The target is a NIPSNAP family protein from an Alphaproteobacteria bacterium: MLYELRTYNAAPGKIDALNARFRDHTCDLFAKHGIGVAGFWINRADPNQLIYICTFQDAAQMESAWATFRDDPDWQKAKGESERDGPLVSSIESVVMDPTDYSTMA

The starting antibody Fv, numbered sequentially along each chain: VH: EVQLVESGGGLVKPGGSLKLSCTASGFTFSKYIMSWVRQTPEKRLEWVAFIWPDGDLQYYPDTVKGRFTISRDNAENTLYLQMSSLKSEDTAIYYCARQEASSMDYWGLGTTLTVSS VL: DIQMTQSPSSLSASLGGRVTITCKASQDVLRDLAWYQHKPGKGPRLLIHYASIREPGIPSRFSGSGSGRDYSFSISNLEPEDVATYYCLQDLTRYSFGAGTKLELK

The predicted pose of the binder on its target:
Amino acid sequence: MLYELRTYNAAPGKIDALNARFRDHTCDLFAKHGIGVAGFWINRADPNQLIYICTFQDAAQMESAWATFRDDPDWQKAKGESERDGPLVSSIESVVMDPTDYSTMA
Amino acid sequence: EVQLVESGGGLVKPGGSLKLSCTASGFTFSKYIMSWVRQTPEKRLEWVAFIWPDGDLQYYPDTVKGRFTISRDNAENTLYLQMSSLKSEDTAIYYCARQEASSMDYWGLGTTLTVSS
Amino acid sequence: DIQMTQSPSSLSASLGGRVTITCKASQDVLRDLAWYQHKPGKGPRLLIHYASIREPGIPSRFSGSGSGRDYSFSISNLEPEDVATYYCLQDLTRYSFGAGTKLELK
Repeated sequence: MLYELRTYNAAPGKIDALNARFRDHTCDLFAKHGIGVAGFWINRADPNQLIYICTFQDAAQMESAWATFRDDPDWQKAKGESERDGPLVSSIESVVMDPTDYSTMA
Repeated sequence: EVQLVESGGGLVKPGGSLKLSCTASGFTFSKYIMSWVRQTPEKRLEWVAFIWPDGDLQYYPDTVKGRFTISRDNAENTLYLQMSSLKSEDTAIYYCARQEASSMDYWGLGTTLTVSS
Repeated sequence: DIQMTQSPSSLSASLGGRVTITCKASQDVLRDLAWYQHKPGKGPRLLIHYASIREPGIPSRFSGSGSGRDYSFSISNLEPEDVATYYCLQDLTRYSFGAGTKLELK
């Protein structure tokens, strides 16, 4: 089992729109493409920062899942519509992680 | 066989206007996002615009927003780029490209726009 | 906007040799990185998308790798037809290209 920590820094004034896109479109598209999710969080110290953890079978499945997700016309439409006046996200960070043997998520 | 043929390039004075066309064949044009990309005299590539398959979304970088308009006629399998308020920095070879998802997988040969006094 | 720093700007290599071109992004592009070949009088040709996935018909001597901000593209067993200018493109958001690398044969 492979995990990916993703940190989105929303563009100024865009955190609500970013959350709406996840709620209304992105989560269903993740499921469609085999991108599992452990959870979504807002950084308490920086409410402009959305943090979530994805789950995958292995590195090959992770690469394939992101590739098919980025290429989905439904995702392209949702992204284009939500970003008509500019990107919702200023930056994204990714850390790919292996679970420890004491993790409850394996 | 996928073919994209650009036309309409030429010499234009600063402040002028020009409309480029791109005729598509060998694929179902109305199903694809289409893009314009330009190559400057310095050989830099710059994305210029894209348009959704049904034409309901258009997207531009800040450098051309408000001056350029991408449009399409799905009945004629033709993509357009209407350019206005042209500047010398708009001088380039303009390519029409098909997007398969987010990748530009087929490109035309380009048409040259020169903006000069 | 995301700036792509491509290196080197030009290089010379021998037939049968190997070259490597790099692109560094100003922020994480999450493997949304493509490589194009461009020859005079032709349109650019897509070689690799999603950092490492070769397009259909592209020989295995072309390869890409990388993650985060740092990406590499290599050609092994150089052939005369590989003389071209090569560009990286980040296609995560508001697409931007590297400045290009002109490859010449010695």

All structures and binding outcomes here are computed predictions, not laboratory measurements.

## Round 1

With heavy Y59→F + light L30→I + light R31→H + light Y50→D, the modelled interface deteriorates sharply, and the starting sequence remains the working design. The variant has no reliable pose, so only the old contacts offer clues. Heavy Y59 hydrogen-bonds to the backbone of target E83 with a hydroxyl that phenylalanine lacks. Light Y50 rests on target E63, A67 and R70, where aspartate would replace a broad ring with a charge near E63. Light L30 packs against target I92, while light R31 only grazes the target.

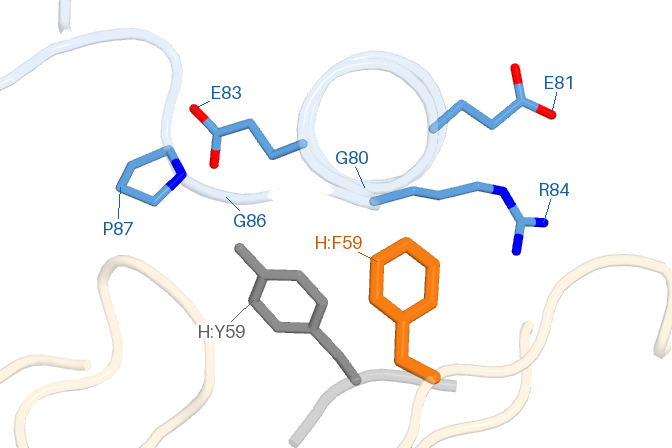
Heavy Y59→F near target E83, with the old side chain gray, the new one orange and target residues blue. Here and below, any dashes link polar atoms that lie close in one sampled model; the description keeps to bonds found in a majority of the models.

## Round 2

Light Y50→W + light T93→L leaves predicted binding about the same, and neither edit is kept. Tryptophan holds on to target R70 and trades E63 and A67 for W66, suggesting that another aromatic can serve here. Light 93 makes only glancing contact before and after. Elsewhere, heavy D54 loses its salt bridge to target K77.

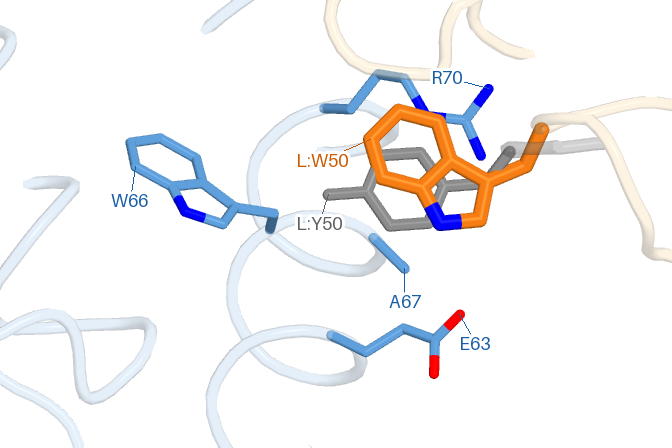
Light Y50→W among target E63, W66, A67 and R70.

## Round 3

Heavy L57→F + light D28→L is predicted to bind more weakly and is dropped. Phenylalanine retains leucine's packing on target G80 and E81 and also reaches R84. Light 28 gives up a hydrogen bond to the backbone of target S94 for packing on E93, possibly a poor exchange.

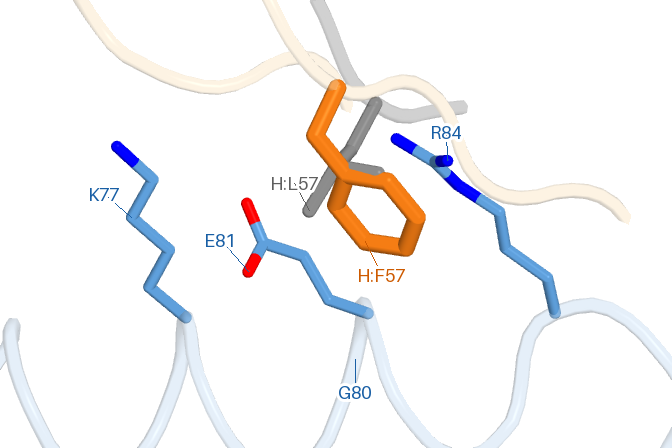
Heavy L57→F beside target G80, E81 and R84.

## Round 4

Heavy S102→Y + light D32→Y is computed to be strongly unfavorable, so the working design stands. Both original residues engage target R70, the serine through a hydrogen bond and the aspartate through a salt bridge. The model cannot place the variant with confidence. Bulky rings may crowd the arginine while depriving it of a countercharge.

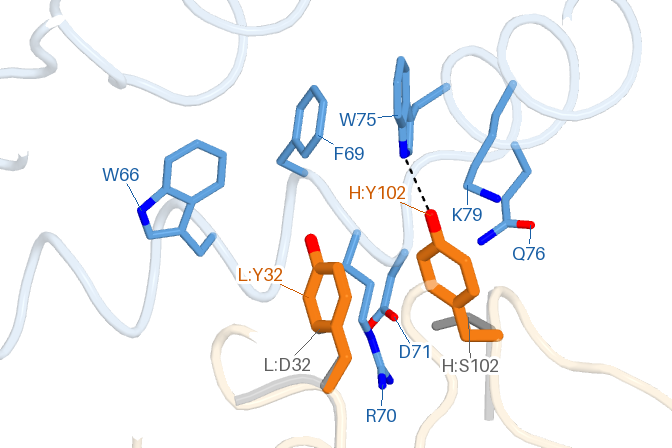
Heavy S102→Y and light D32→Y around target R70.

## Round 5

With light D28→Y + light I53→R, the modelled interface improves, and this becomes the working design. Light I53, in CDR-L2, only brushes target E63, but the longer, positive arginine forms a salt bridge with it. Light Y28 exchanges the hydrogen bond for packing on target E93 and S94, and light L30 gains contact with target R6. The new charge pair is a plausible contributor, though it is not tested alone.

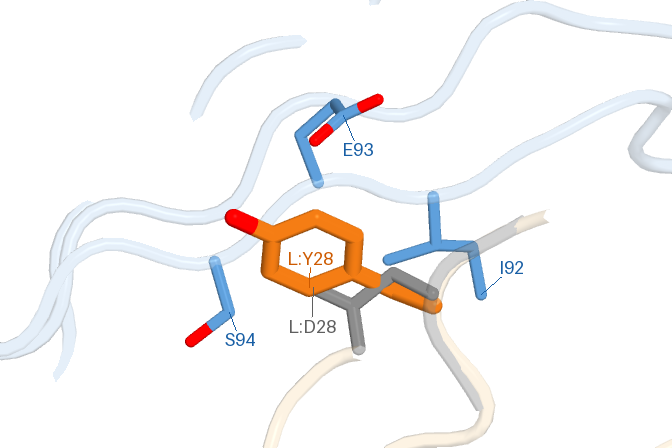
Light D28→Y against target I92, E93 and S94.

## Round 6

Light Y28→P + light L30→E + light S52→N + light R53→T is predicted to bind far more weakly and is discarded. No dependable pose emerges. The edits remove the ring lying on target E93 and S94, put a charge where leucine meets target I92, and give up the bridge to target E63. Light S52 has no stable contact to lose.

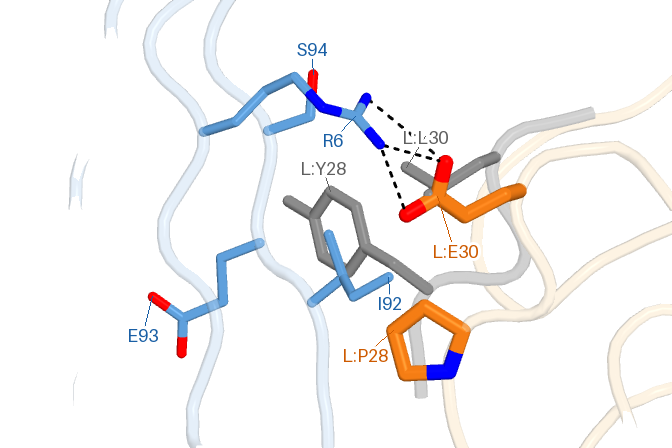
Light L30→E and Y28→P near target R6, I92, E93 and S94.

## Round 7

Heavy A101→H + light D32→E proves strongly unfavorable in the model, and neither is adopted. The contacts don't explain so large a drop. Histidine adds a hydrogen bond to alanine's packing on target D71, and glutamate still pairs with target R70. Heavy S102 does lose a hydrogen bond to target Q76, and light Y50 leaves target E63, but heavy Y59 gains contacts.

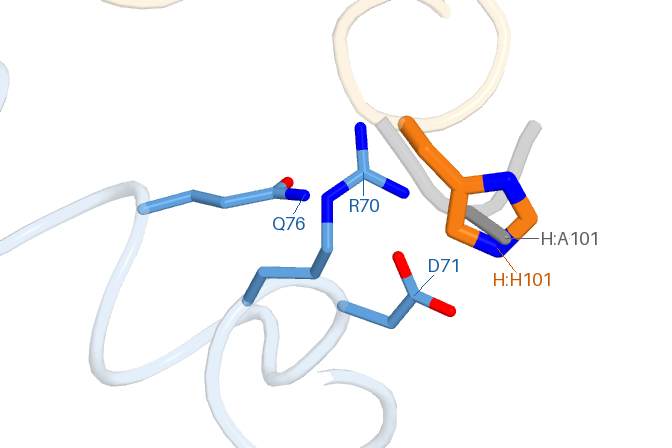
Heavy A101→H near target R70, D71 and Q76.

## Round 8

Heavy W52→F + heavy D54→E is predicted to bind more tightly, and both CDR-H2 edits join the working design. Phenylalanine keeps tryptophan's packing on target K77 and G80 and adds Q76, while glutamate preserves the salt bridge to K77. Heavy Y59 now packs on target G80 and hydrogen-bonds to its backbone. The smaller ring and longer acid may together seat the loop better on this helix.

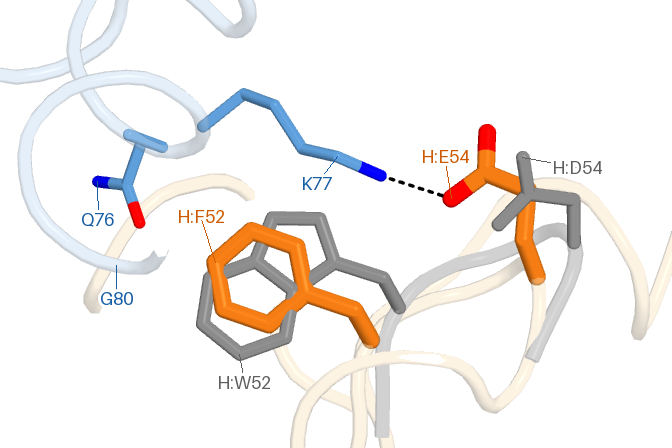
Heavy W52→F and D54→E facing target Q76, K77 and G80.

## Round 9

The modelled interface deteriorates with heavy F52→W + light Y28→S, so both are set aside. Tryptophan touches only target G80, losing Q76 and K77 despite its greater size. Serine gives up tyrosine's packing on target E93 and S94 and just skims I92. Either loss could account for the result.

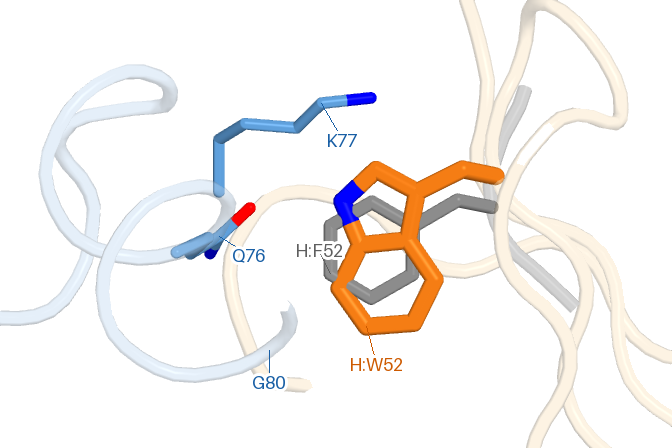
Heavy F52→W beside target Q76, K77 and G80.

## Round 10

Heavy Y59→F + light L30→F is computed to be unfavorable and is not carried forward. Without its hydroxyl, heavy 59 still packs on target G80 but cannot hydrogen-bond to it. Light F30 adds target S94 to leucine's contacts with R6 and I92, while light R94 loses target P87. New hydrogen bonds from heavy A101 and S102 apparently fail to compensate.

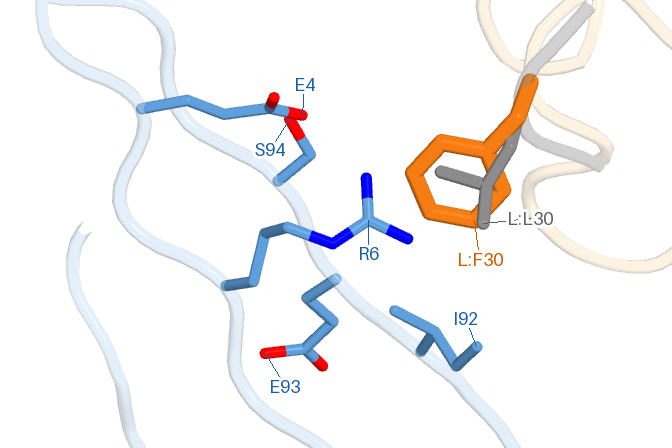
Light L30→F among target R6, I92 and S94.

## Round 11

For heavy L57→Q + heavy A101→S, predicted binding is much weaker, and the working design is unchanged. Leucine lies across target K77, G80, E81 and R84, and alanine rests on target D71. With no trustworthy pose, the cause is uncertain. Polar replacements may pack less well, particularly where leucine covers the exposed helix surface at the glycine.

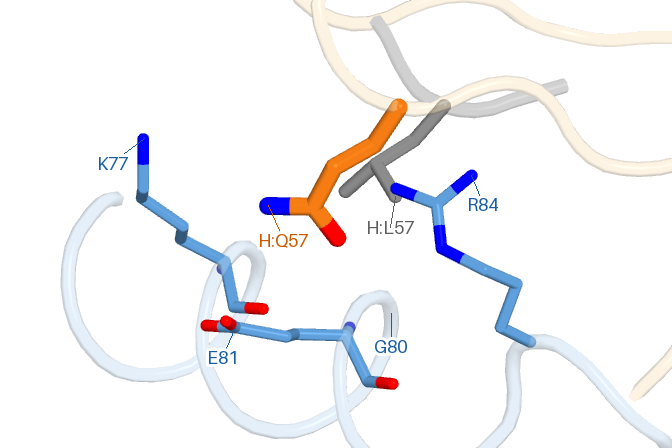
Heavy L57→Q near target K77, G80, E81 and R84.

## Round 12

Light Y50→N + light D91→Y makes the modelled interface deteriorate severely and is rejected. The variant's pose is unreliable, but both original residues touch target R70. Asparagine is probably too small to match tyrosine's spread across target E63, W66, A67 and R70, and a neutral ring at light 91 cannot replace aspartate's salt bridge.

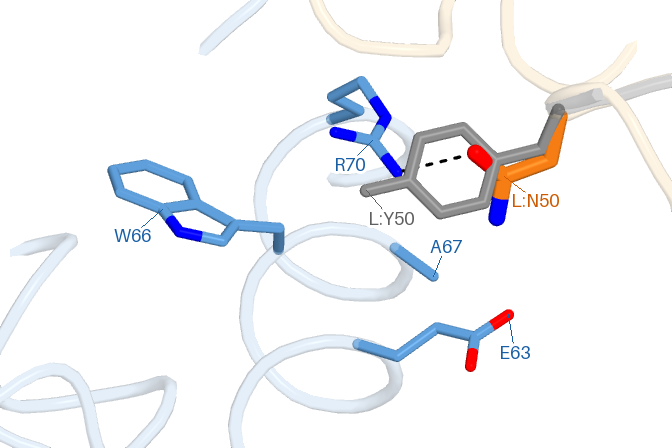
Light Y50→N near target E63, W66, A67 and R70.

## Round 13

Heavy A101→H + light Y28→D + light L30→V + light T93→Q is computed to be favorable and becomes the working design. Histidine hydrogen-bonds to target D71 and, through its own backbone, to R70. Light D28 recovers the hydrogen bond to target S94, while valine keeps I92 but loses R6. Glutamine reaches the backbone of target V89, where threonine only grazed P87, and light R94 gains a salt bridge to target E83.

The added polar contacts may explain the gain, but no edit can be credited alone. Since histidine is tolerated here, light D32→E looks the likelier problem in round 7, although the surrounding sequence differs.

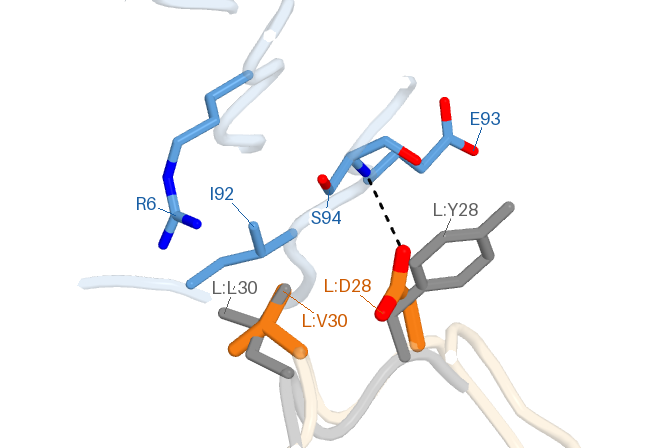
Light Y28→D and L30→V along target R6, I92, E93 and S94.

## Round 14

Heavy F52→N + light D28→G is predicted to bind far more weakly and is abandoned. The model finds no convincing pose. Asparagine removes the ring covering target Q76, K77 and G80. Glycine has no side chain to hydrogen-bond with target S94 and may also loosen CDR-L1.

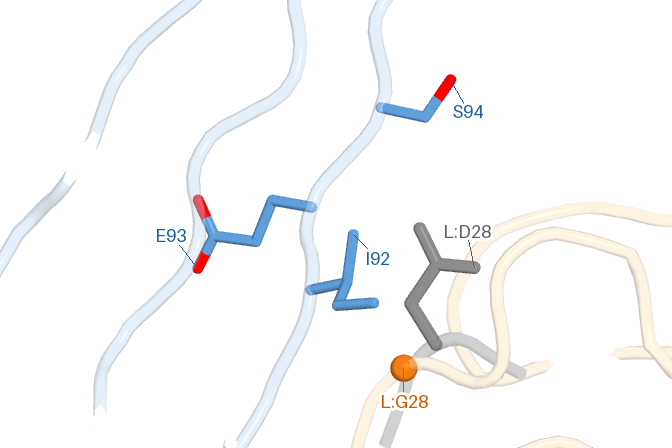
Light D28→G beside target I92, E93 and S94.

## Round 15

With heavy L57→G + light D32→S, the modelled interface deteriorates greatly, and the working design stays. Glycine loses leucine's broad packing and scarcely reaches target R84. Serine merely brushes target R70, where aspartate made a salt bridge. Heavy E54 and light R94 also lose their bridges to target K77 and E83, suggesting a wider disturbance.

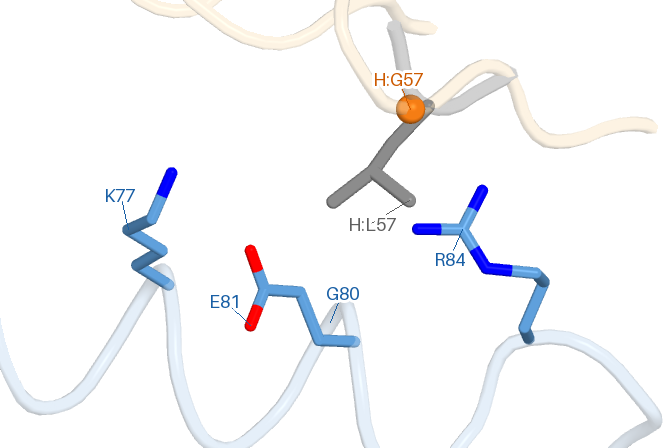
Heavy L57→G near target K77, G80, E81 and R84.

## What the predictions favor

The best design comes from round 13. It has a confidently modelled interface and is predicted to bind far more tightly than the start: VH: EVQLVESGGGLVKPGGSLKLSCTASGFTFSKYIMSWVRQTPEKRLEWVAFIFPEGDLQYYPDTVKGRFTISRDNAENTLYLQMSSLKSEDTAIYYCARQEHSSMDYWGLGTTLTVSS VL: DIQMTQSPSSLSASLGGRVTITCKASQDVVRDLAWYQHKPGKGPRLLIHYASRREPGIPSRFSGSGSGRDYSFSISNLEPEDVATYYCLQDLQRYSFGAGTKLELK

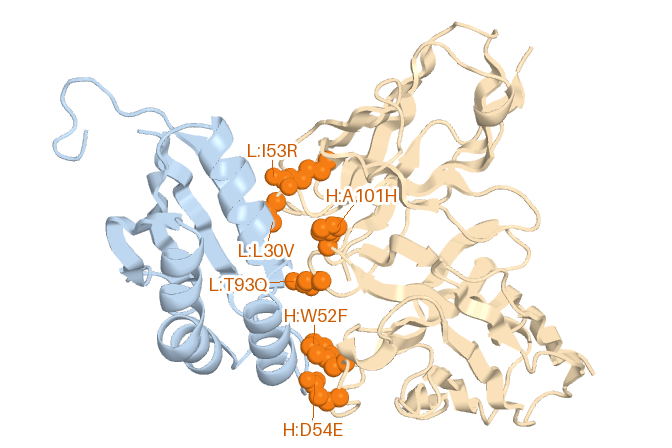
The final complex, with the target pale blue, the binder pale orange and side chains that differ from the start as orange spheres.

Around target R70, the predictions favor aspartates at light 32 and 91 and an aromatic at light 50. Nearby, light R53 pairs with target E63, heavy H101 hydrogen-bonds to target D71, and the small heavy S102 bonds to R70's backbone.

Along target Q76 to R84, they favor compact hydrophobic packing from heavy F52 and L57, acids at heavy 54 and 56 for target K77, and the hydroxyl of heavy Y59 for target G80. Light R94 supplies a countercharge for target E83.

Along target V89 to S94, the favored design offers hydrogen bonds to the backbone from light Q27, D28 and Q93, with a modest aliphatic residue at light 30 against target I92.

The changes to avoid are replacing the aspartates around target R70, putting small or polar residues at heavy 52, heavy 57 or light 50, and removing heavy Y59's hydroxyl. Each is tested only alongside other edits, so these are patterns in the predictions rather than isolated effects.